# Nanobody design against a Sorangium cellulosum MPN protein

The target is an MPN domain-containing protein from Sorangium cellulosum.

Target sequence: MRRRGRAPAEGLPSARVARTLGPRLASLVHEELWIAALDAHGRVRETRLLARGSDDALYVGRSTVLRRALDMAAHSFVLAHNHPSGDPTPTREDEAMTLELRHVGSELQVPLTAHVIVTPSGRYAAVHE

Starting nanobody, numbered sequentially along the chain: QVQLQESGGGLVQAGGSLRLSCAASGITISGNVLAWYRQTPGKQRERIAIIIEDGFAKYVDSVKGRFTISRDDAKNTMYLQMNSLIPEDTAVYYCNLSEYVGGKATKFWGRGTQVTVSS

Backbone model:
């Protein structure tokens, strides 16, 4: 039987964050955007809410995300949000944000390693995996 | 046509200071990512400082505490204040602007300005 997501414990950052935040995100009726700070070994060390519940929540700026990752002393970070509709497909905006943050995060030496979308069923998709 | 023009380079004694400027035309720096790179002969360009739209900046260890990147969006100009210069800082310095459209970066470069630090 195929496991949901990637291999446990030694798996991808997306799978580790989906395990940590998935239950909360799957239960929500509104969108939330979360950041997970990873340590040098890729363990999820801390998660924080970045934005909640509106189209304005999806306009969190680059500097805000990166400053939060640095405030959390992240070695690297993962973004996670939910699609209450049940459709895990990234929007064009999700894709653009992910690519931009990957590039700028790497230049600032605090890379974005995954962006995860969680649905009510508990399944998840990673943007550009 | 996008142009980036560095100025302020020159010859300076060790321990001295220089301020580099990068004036942009054909594009606004507001909302874009800016950086300074330097290159010594025979080596790849090294990014030494980066600054994003709200002024948050980061530096490589070799210049941290001595160099300060800043931006003046109203004048469409970026700066690099270089203090406590050492001969190892001798290089051509380039300004860089990264514009993001749909998440894809387009990078623009200046022609470079020479900084020479004598002992």

All structures and binding changes here are computed predictions, not laboratory measurements.

## CDR3 and the helix around target H103

Round 1. Y to V at binder position 100: keep or toss, binding-wise?

Result: Toss; predicted binding worsens. In the baseline, the best design so far, Y100 lies against target E100, H103 and V104 and hydrogen-bonds to H103. The variant cannot be placed reliably, perhaps because valine lacks tyrosine's reach and hydroxyl group.

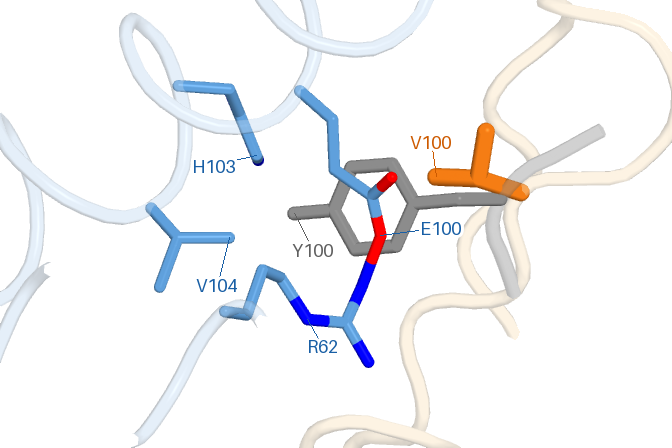
Y to V at position 100, overlaid on the earlier pose near target R62, E100, H103 and V104, with the old side chain gray, the new one orange and target residues blue. Only one of the repeated predictions is pictured each time, with dashes for its possible hydrogen bonds; the description keeps to bonds found in a majority of the models.

Round 2. Is Y to I at binder position 100 deleterious to binding?

Result: Yes, it is predicted to be deleterious. The pose is again uncertain. Isoleucine is longer than valine but has no ring or hydroxyl either, suggesting that hydrophobicity alone is not enough here. Y100 stays.

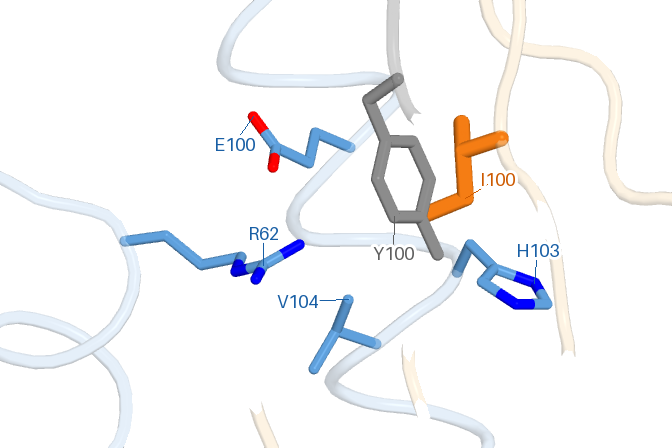
Y to I at position 100, with target R62, E100, H103 and V104.

Round 3. Does G to P at binder position 103 make this a better binder?

Result: No, a worse one, as modelled. G103 only grazes target A96, L99 and E100, and the variant has no dependable pose. Proline adds bulk and restricts the backbone, either of which could disturb the loop. Glycine stays.

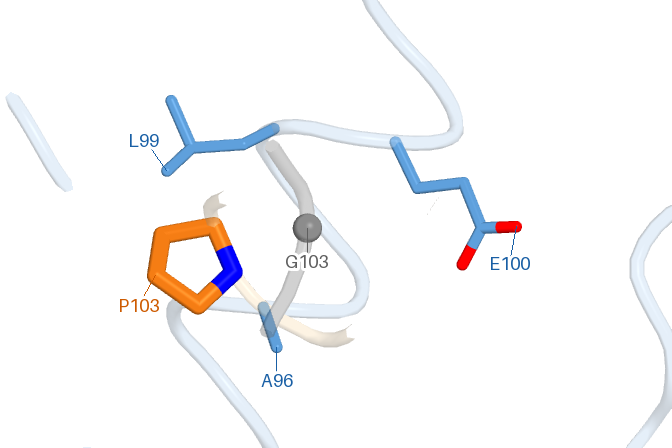
G to P at position 103, overlaid on the earlier pose near target A96, L99 and E100.

## CDR1, CDR2 and the target's arginines

Round 4. Does G to Q at binder position 31 weaken or strengthen binding?

Result: It strengthens predicted binding, and Q31 joins the baseline. This CDR1 residue hydrogen-bonds to target R62 through its backbone both before and after, so the contacts do not explain the gain.

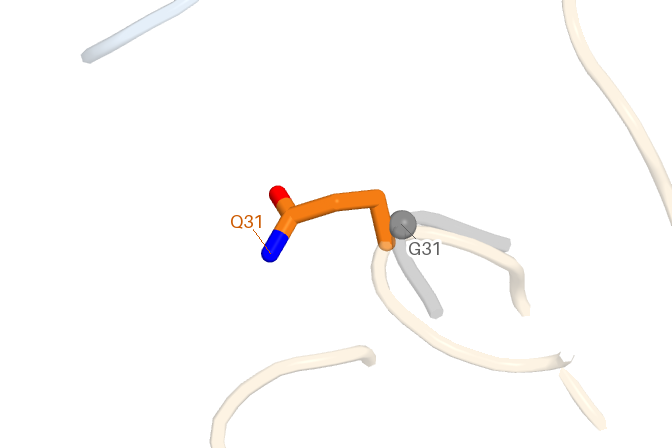
G to Q at position 31, with no target residue near enough to draw.

Round 5. How does D to N at binder position 54 affect the thermodynamic favourability of binding?

Result: Computed favourability goes down sharply. In CDR2, D54 rests against target S63 and forms a salt bridge with R67. Asparagine is similar in size but neutral, and the variant finds no trustworthy pose. The negative charge probably matters, and D54 stays.

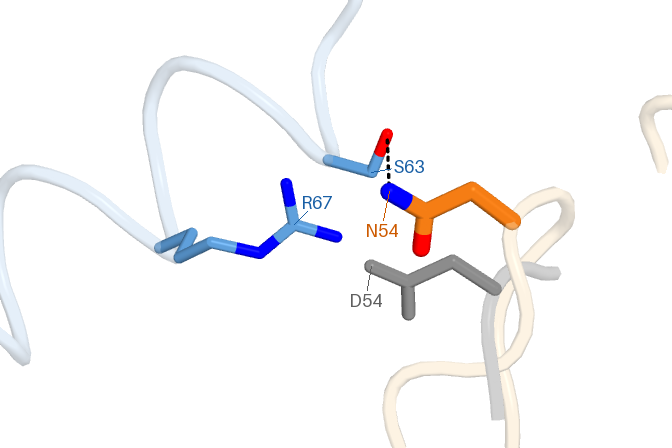
D to N at position 54, with target S63 and R67.

Round 6. Does F to I at binder position 56 represent an improvement in binding?

Result: Yes, a predicted improvement, and I56 is carried forward. The CDR2 phenylalanine contacts target R67, L70 and L108, whereas isoleucine meets S63 and R67. Binder D54 loses its R67 salt bridge, but new hydrogen bonds join it to target S63, binder Y100 to target E107, and the binder G102 backbone to target E100. The smaller side chain may let both loops settle more comfortably.

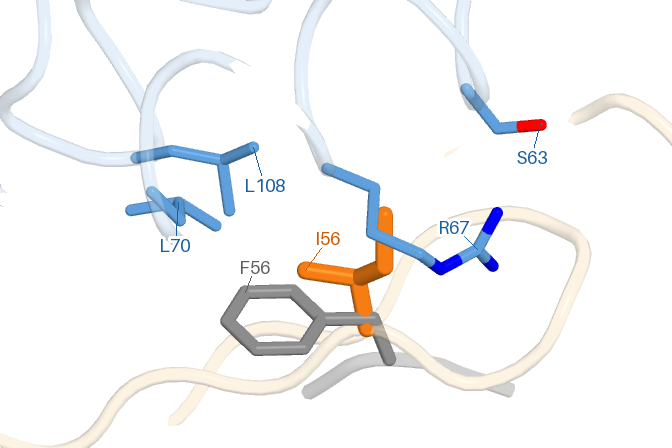
F to I at position 56, with target S63, R67, L70 and L108.

## Around target E107, R62 and R67

Round 7. A to D at binder position 105: keep or toss?

Result: Either; predicted binding is about the same, so the baseline retains alanine. This CDR3 residue has no consistent target contact, while aspartate reaches target H103 but brings its negative charge close to E107. Binder Y100 also loses its contact with target V104 and its hydrogen bond to E107. Gains and costs may cancel.

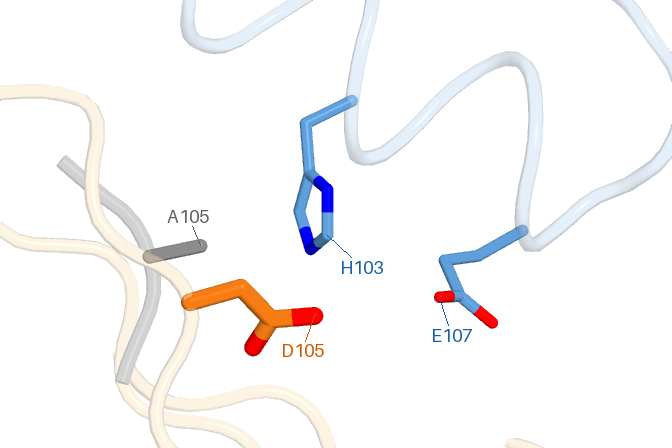
A to D at position 105, with target H103 and E107.

Round 8. Is E to F at binder position 53 deleterious to binding?

Result: Yes, severely so in the prediction. E53, in CDR2, forms a salt bridge with target R62 and contacts S63. Phenylalanine lies against R62 and V104 but cannot pair with the arginine's charge, and binder I52 slips off target S63. Nonpolar contact appears to be a poor substitute for the ion pair, so E53 remains.

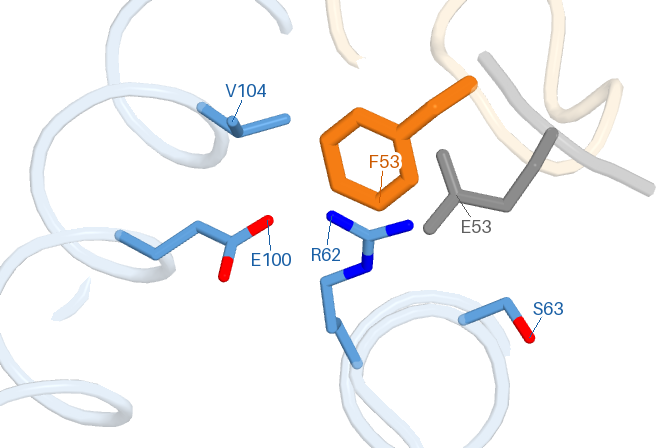
E to F at position 53, with target R62, S63, E100 and V104.

Round 9. Does K to A at binder position 58 make this a better binder?

Result: Yes, it is predicted to, and A58 enters the baseline. The CDR2 lysine touches target L108 and hydrogen-bonds to its backbone; alanine keeps only the touch. Binder R47 also loses its bond to the target E107 backbone. In exchange, binder I56 shifts from target S63 to L70 and L108, and the binder Y59 backbone hydrogen-bonds to target Q109. Removing a long, charged side chain plausibly lets CDR2 nestle against the leucines.

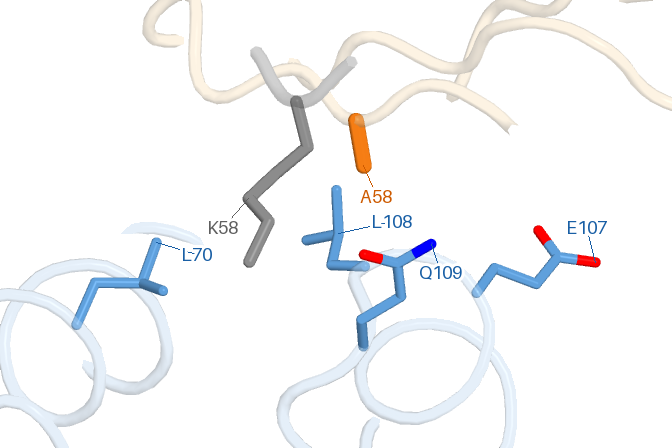
K to A at position 58, with target L70, E107, L108 and Q109.

Round 10. Does D to P at binder position 54 weaken or strengthen binding?

Result: It greatly weakens modelled binding, and aspartate stays. In the current baseline, D54 touches target S63 and holds R67 through both a salt bridge and a backbone hydrogen bond. Proline makes no lasting contact, and the neighbouring salt bridge from binder E53 to target R62 disappears too. As with asparagine, the missing charge is a likely cause, perhaps compounded by a distorted loop.

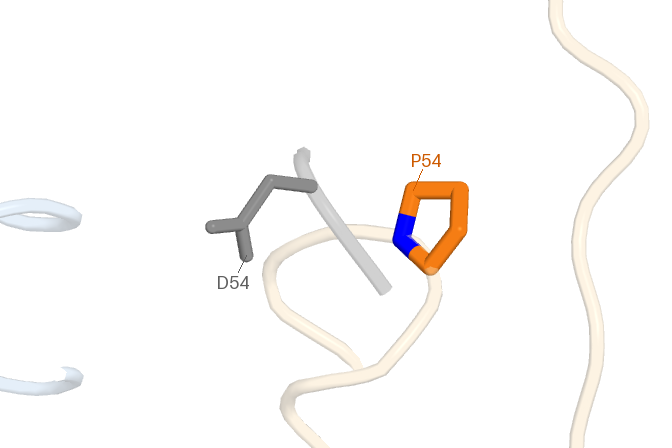
D to P at position 54, with the old binder overlaid on the new pose and no target residue near enough to draw.

## The CDR3 glycines and binder I52

Round 11. How does G to W at binder position 103 affect the favourability of binding?

Result: Predicted favourability drops steeply, and the substitution is discarded. G103 skims target A96, L99, E100 and H103, while the tryptophan variant cannot be positioned with confidence. Together with proline, this suggests little room for a side chain, or a loop shape that needs glycine.

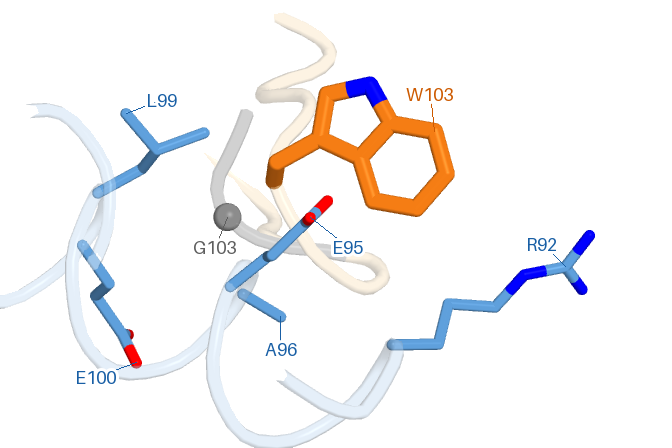
G to W at position 103, with target R92, E95, A96, L99 and E100.

Round 12. Does G to A at binder position 102 improve binding?

Result: No; computed binding is neither appreciably better nor worse. Both residues just brush target A96, so an added methyl group seems tolerated without contributing much. The baseline keeps G102.

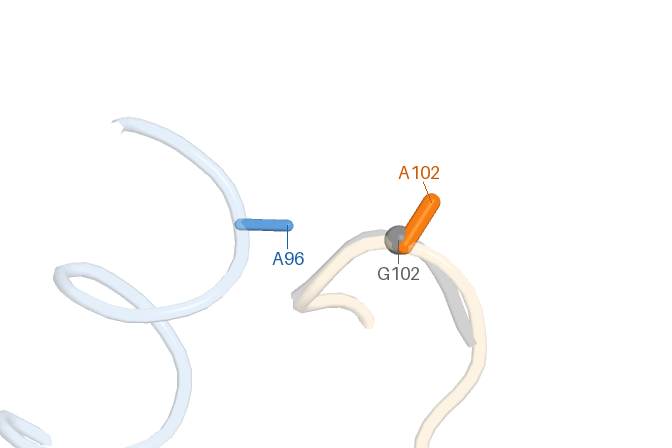
G to A at position 102, with target A96.

Round 13. I to K at binder position 52: keep or toss?

Result: Toss; predicted binding worsens greatly. I52, in CDR2, sits against target S63 and L108, and the lysine variant has no reliable pose. A positive charge is probably unwelcome in this partly nonpolar spot, close to target R62.

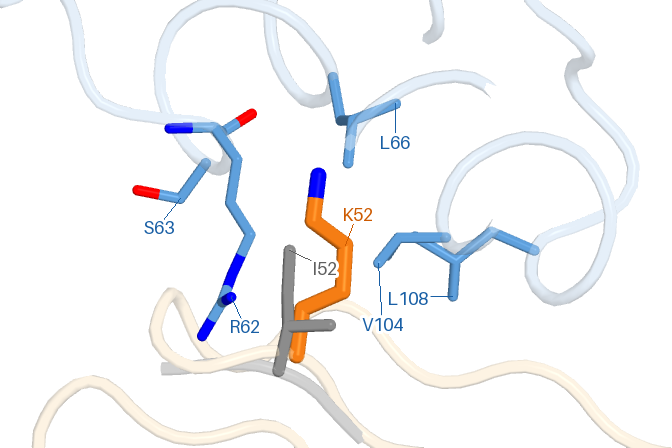
I to K at position 52, overlaid on the earlier pose near target R62, S63, L66, V104 and L108.

Round 14. Is G to D at binder position 103 deleterious to binding?

Result: Yes, it is predicted to be highly deleterious, so G103 stays. Glycine's light contacts along the helix give way to aspartate against target L99, a poor partner for a charge. CDR2 contacts shift as well: binder I52 trades target S63 and L108 for V104, and binder I56 loses target L66. With three very different replacements all faring worse, the likeliest common cause is the loss of glycine's smallness or flexibility.

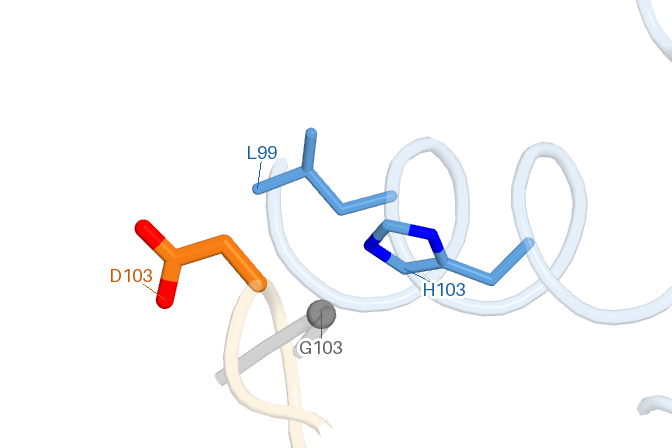
G to D at position 103, with the old binder overlaid on the new pose near target L99 and H103.

## CDR2 and the target's leucines

Round 15. Does I to F at binder position 56 make this a better binder?

Result: No, a far worse one in the model, and I56 is retained. Isoleucine now fits against target L66, R67, L70 and L108. The restored phenylalanine only glances off the last three, and the bond from the binder Y59 backbone to target Q109 is lost. As in round 6, the site seems to suit a compact, branched side chain better than a ring.

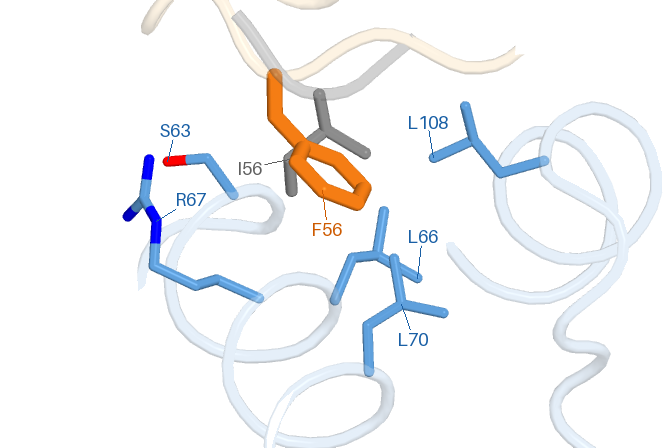
I to F at position 56, with target S63, L66, R67, L70 and L108.

Round 16. Does A to R at binder position 58 weaken or strengthen binding?

Result: It weakens predicted binding, so alanine stays. A58 touches target L108, and arginine adds L70, but binder I56 loses target L66 and L70. Like the original lysine, a long, charged side chain appears to interfere with the packing of I56.

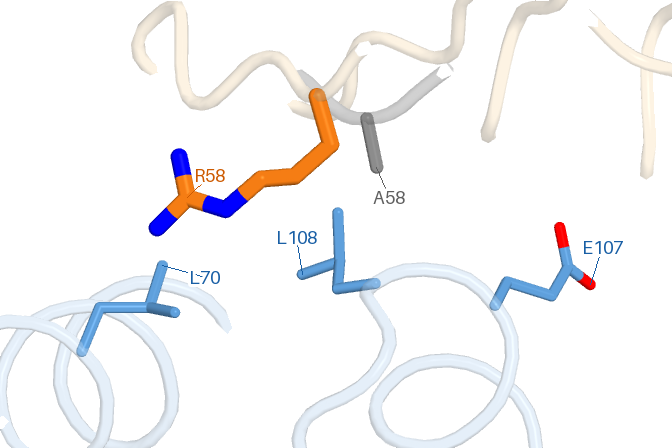
A to R at position 58, with target L70, E107 and L108.

## What this target wants from a binder

The best design is the baseline from round 9, carrying G to Q at position 31, F to I at position 56 and K to A at position 58. Its interface is modelled with confidence, and its predicted binding is far better than that of the starting nanobody.

Final sequence: QVQLQESGGGLVQAGGSLRLSCAASGITISQNVLAWYRQTPGKQRERIAIIIEDGIAAYVDSVKGRFTISRDDAKNTMYLQMNSLIPEDTAVYYCNLSEYVGGKATKFWGRGTQVTVSS

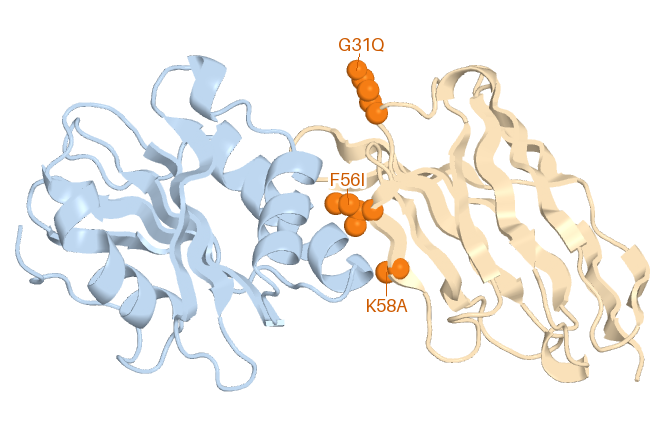
The whole final complex, with the target pale blue, the binder pale orange and side chains that differ from the start as orange spheres.

The predictions favor a CDR2 that combines negative charge with compact hydrophobic packing. Binder E53 and D54 pair with target R62 and R67. Binder I52 covers target S63 and L108, I56 fits among target L66, R67, L70 and L108, and a small residue at position 58 appears to leave it room. The binder Y59 backbone bonds to target Q109, while binder R47 and I50 rest against target E107, though none of these three positions is varied.

In CDR3, the predictions favor tyrosine at position 100, against target E100, H103 and V104, and glycine at 103. Alanine at 102 and aspartate at 105 make little difference. In CDR1, glutamine at 31 is preferred to glycine for reasons the contacts leave open.

The changes to avoid, by these predictions, are removing the acid at binder position 53 or 54, and placing lysine at 52, phenylalanine at 56, a long basic residue at 58, valine or isoleucine at 100, or proline, tryptophan or aspartate at 103.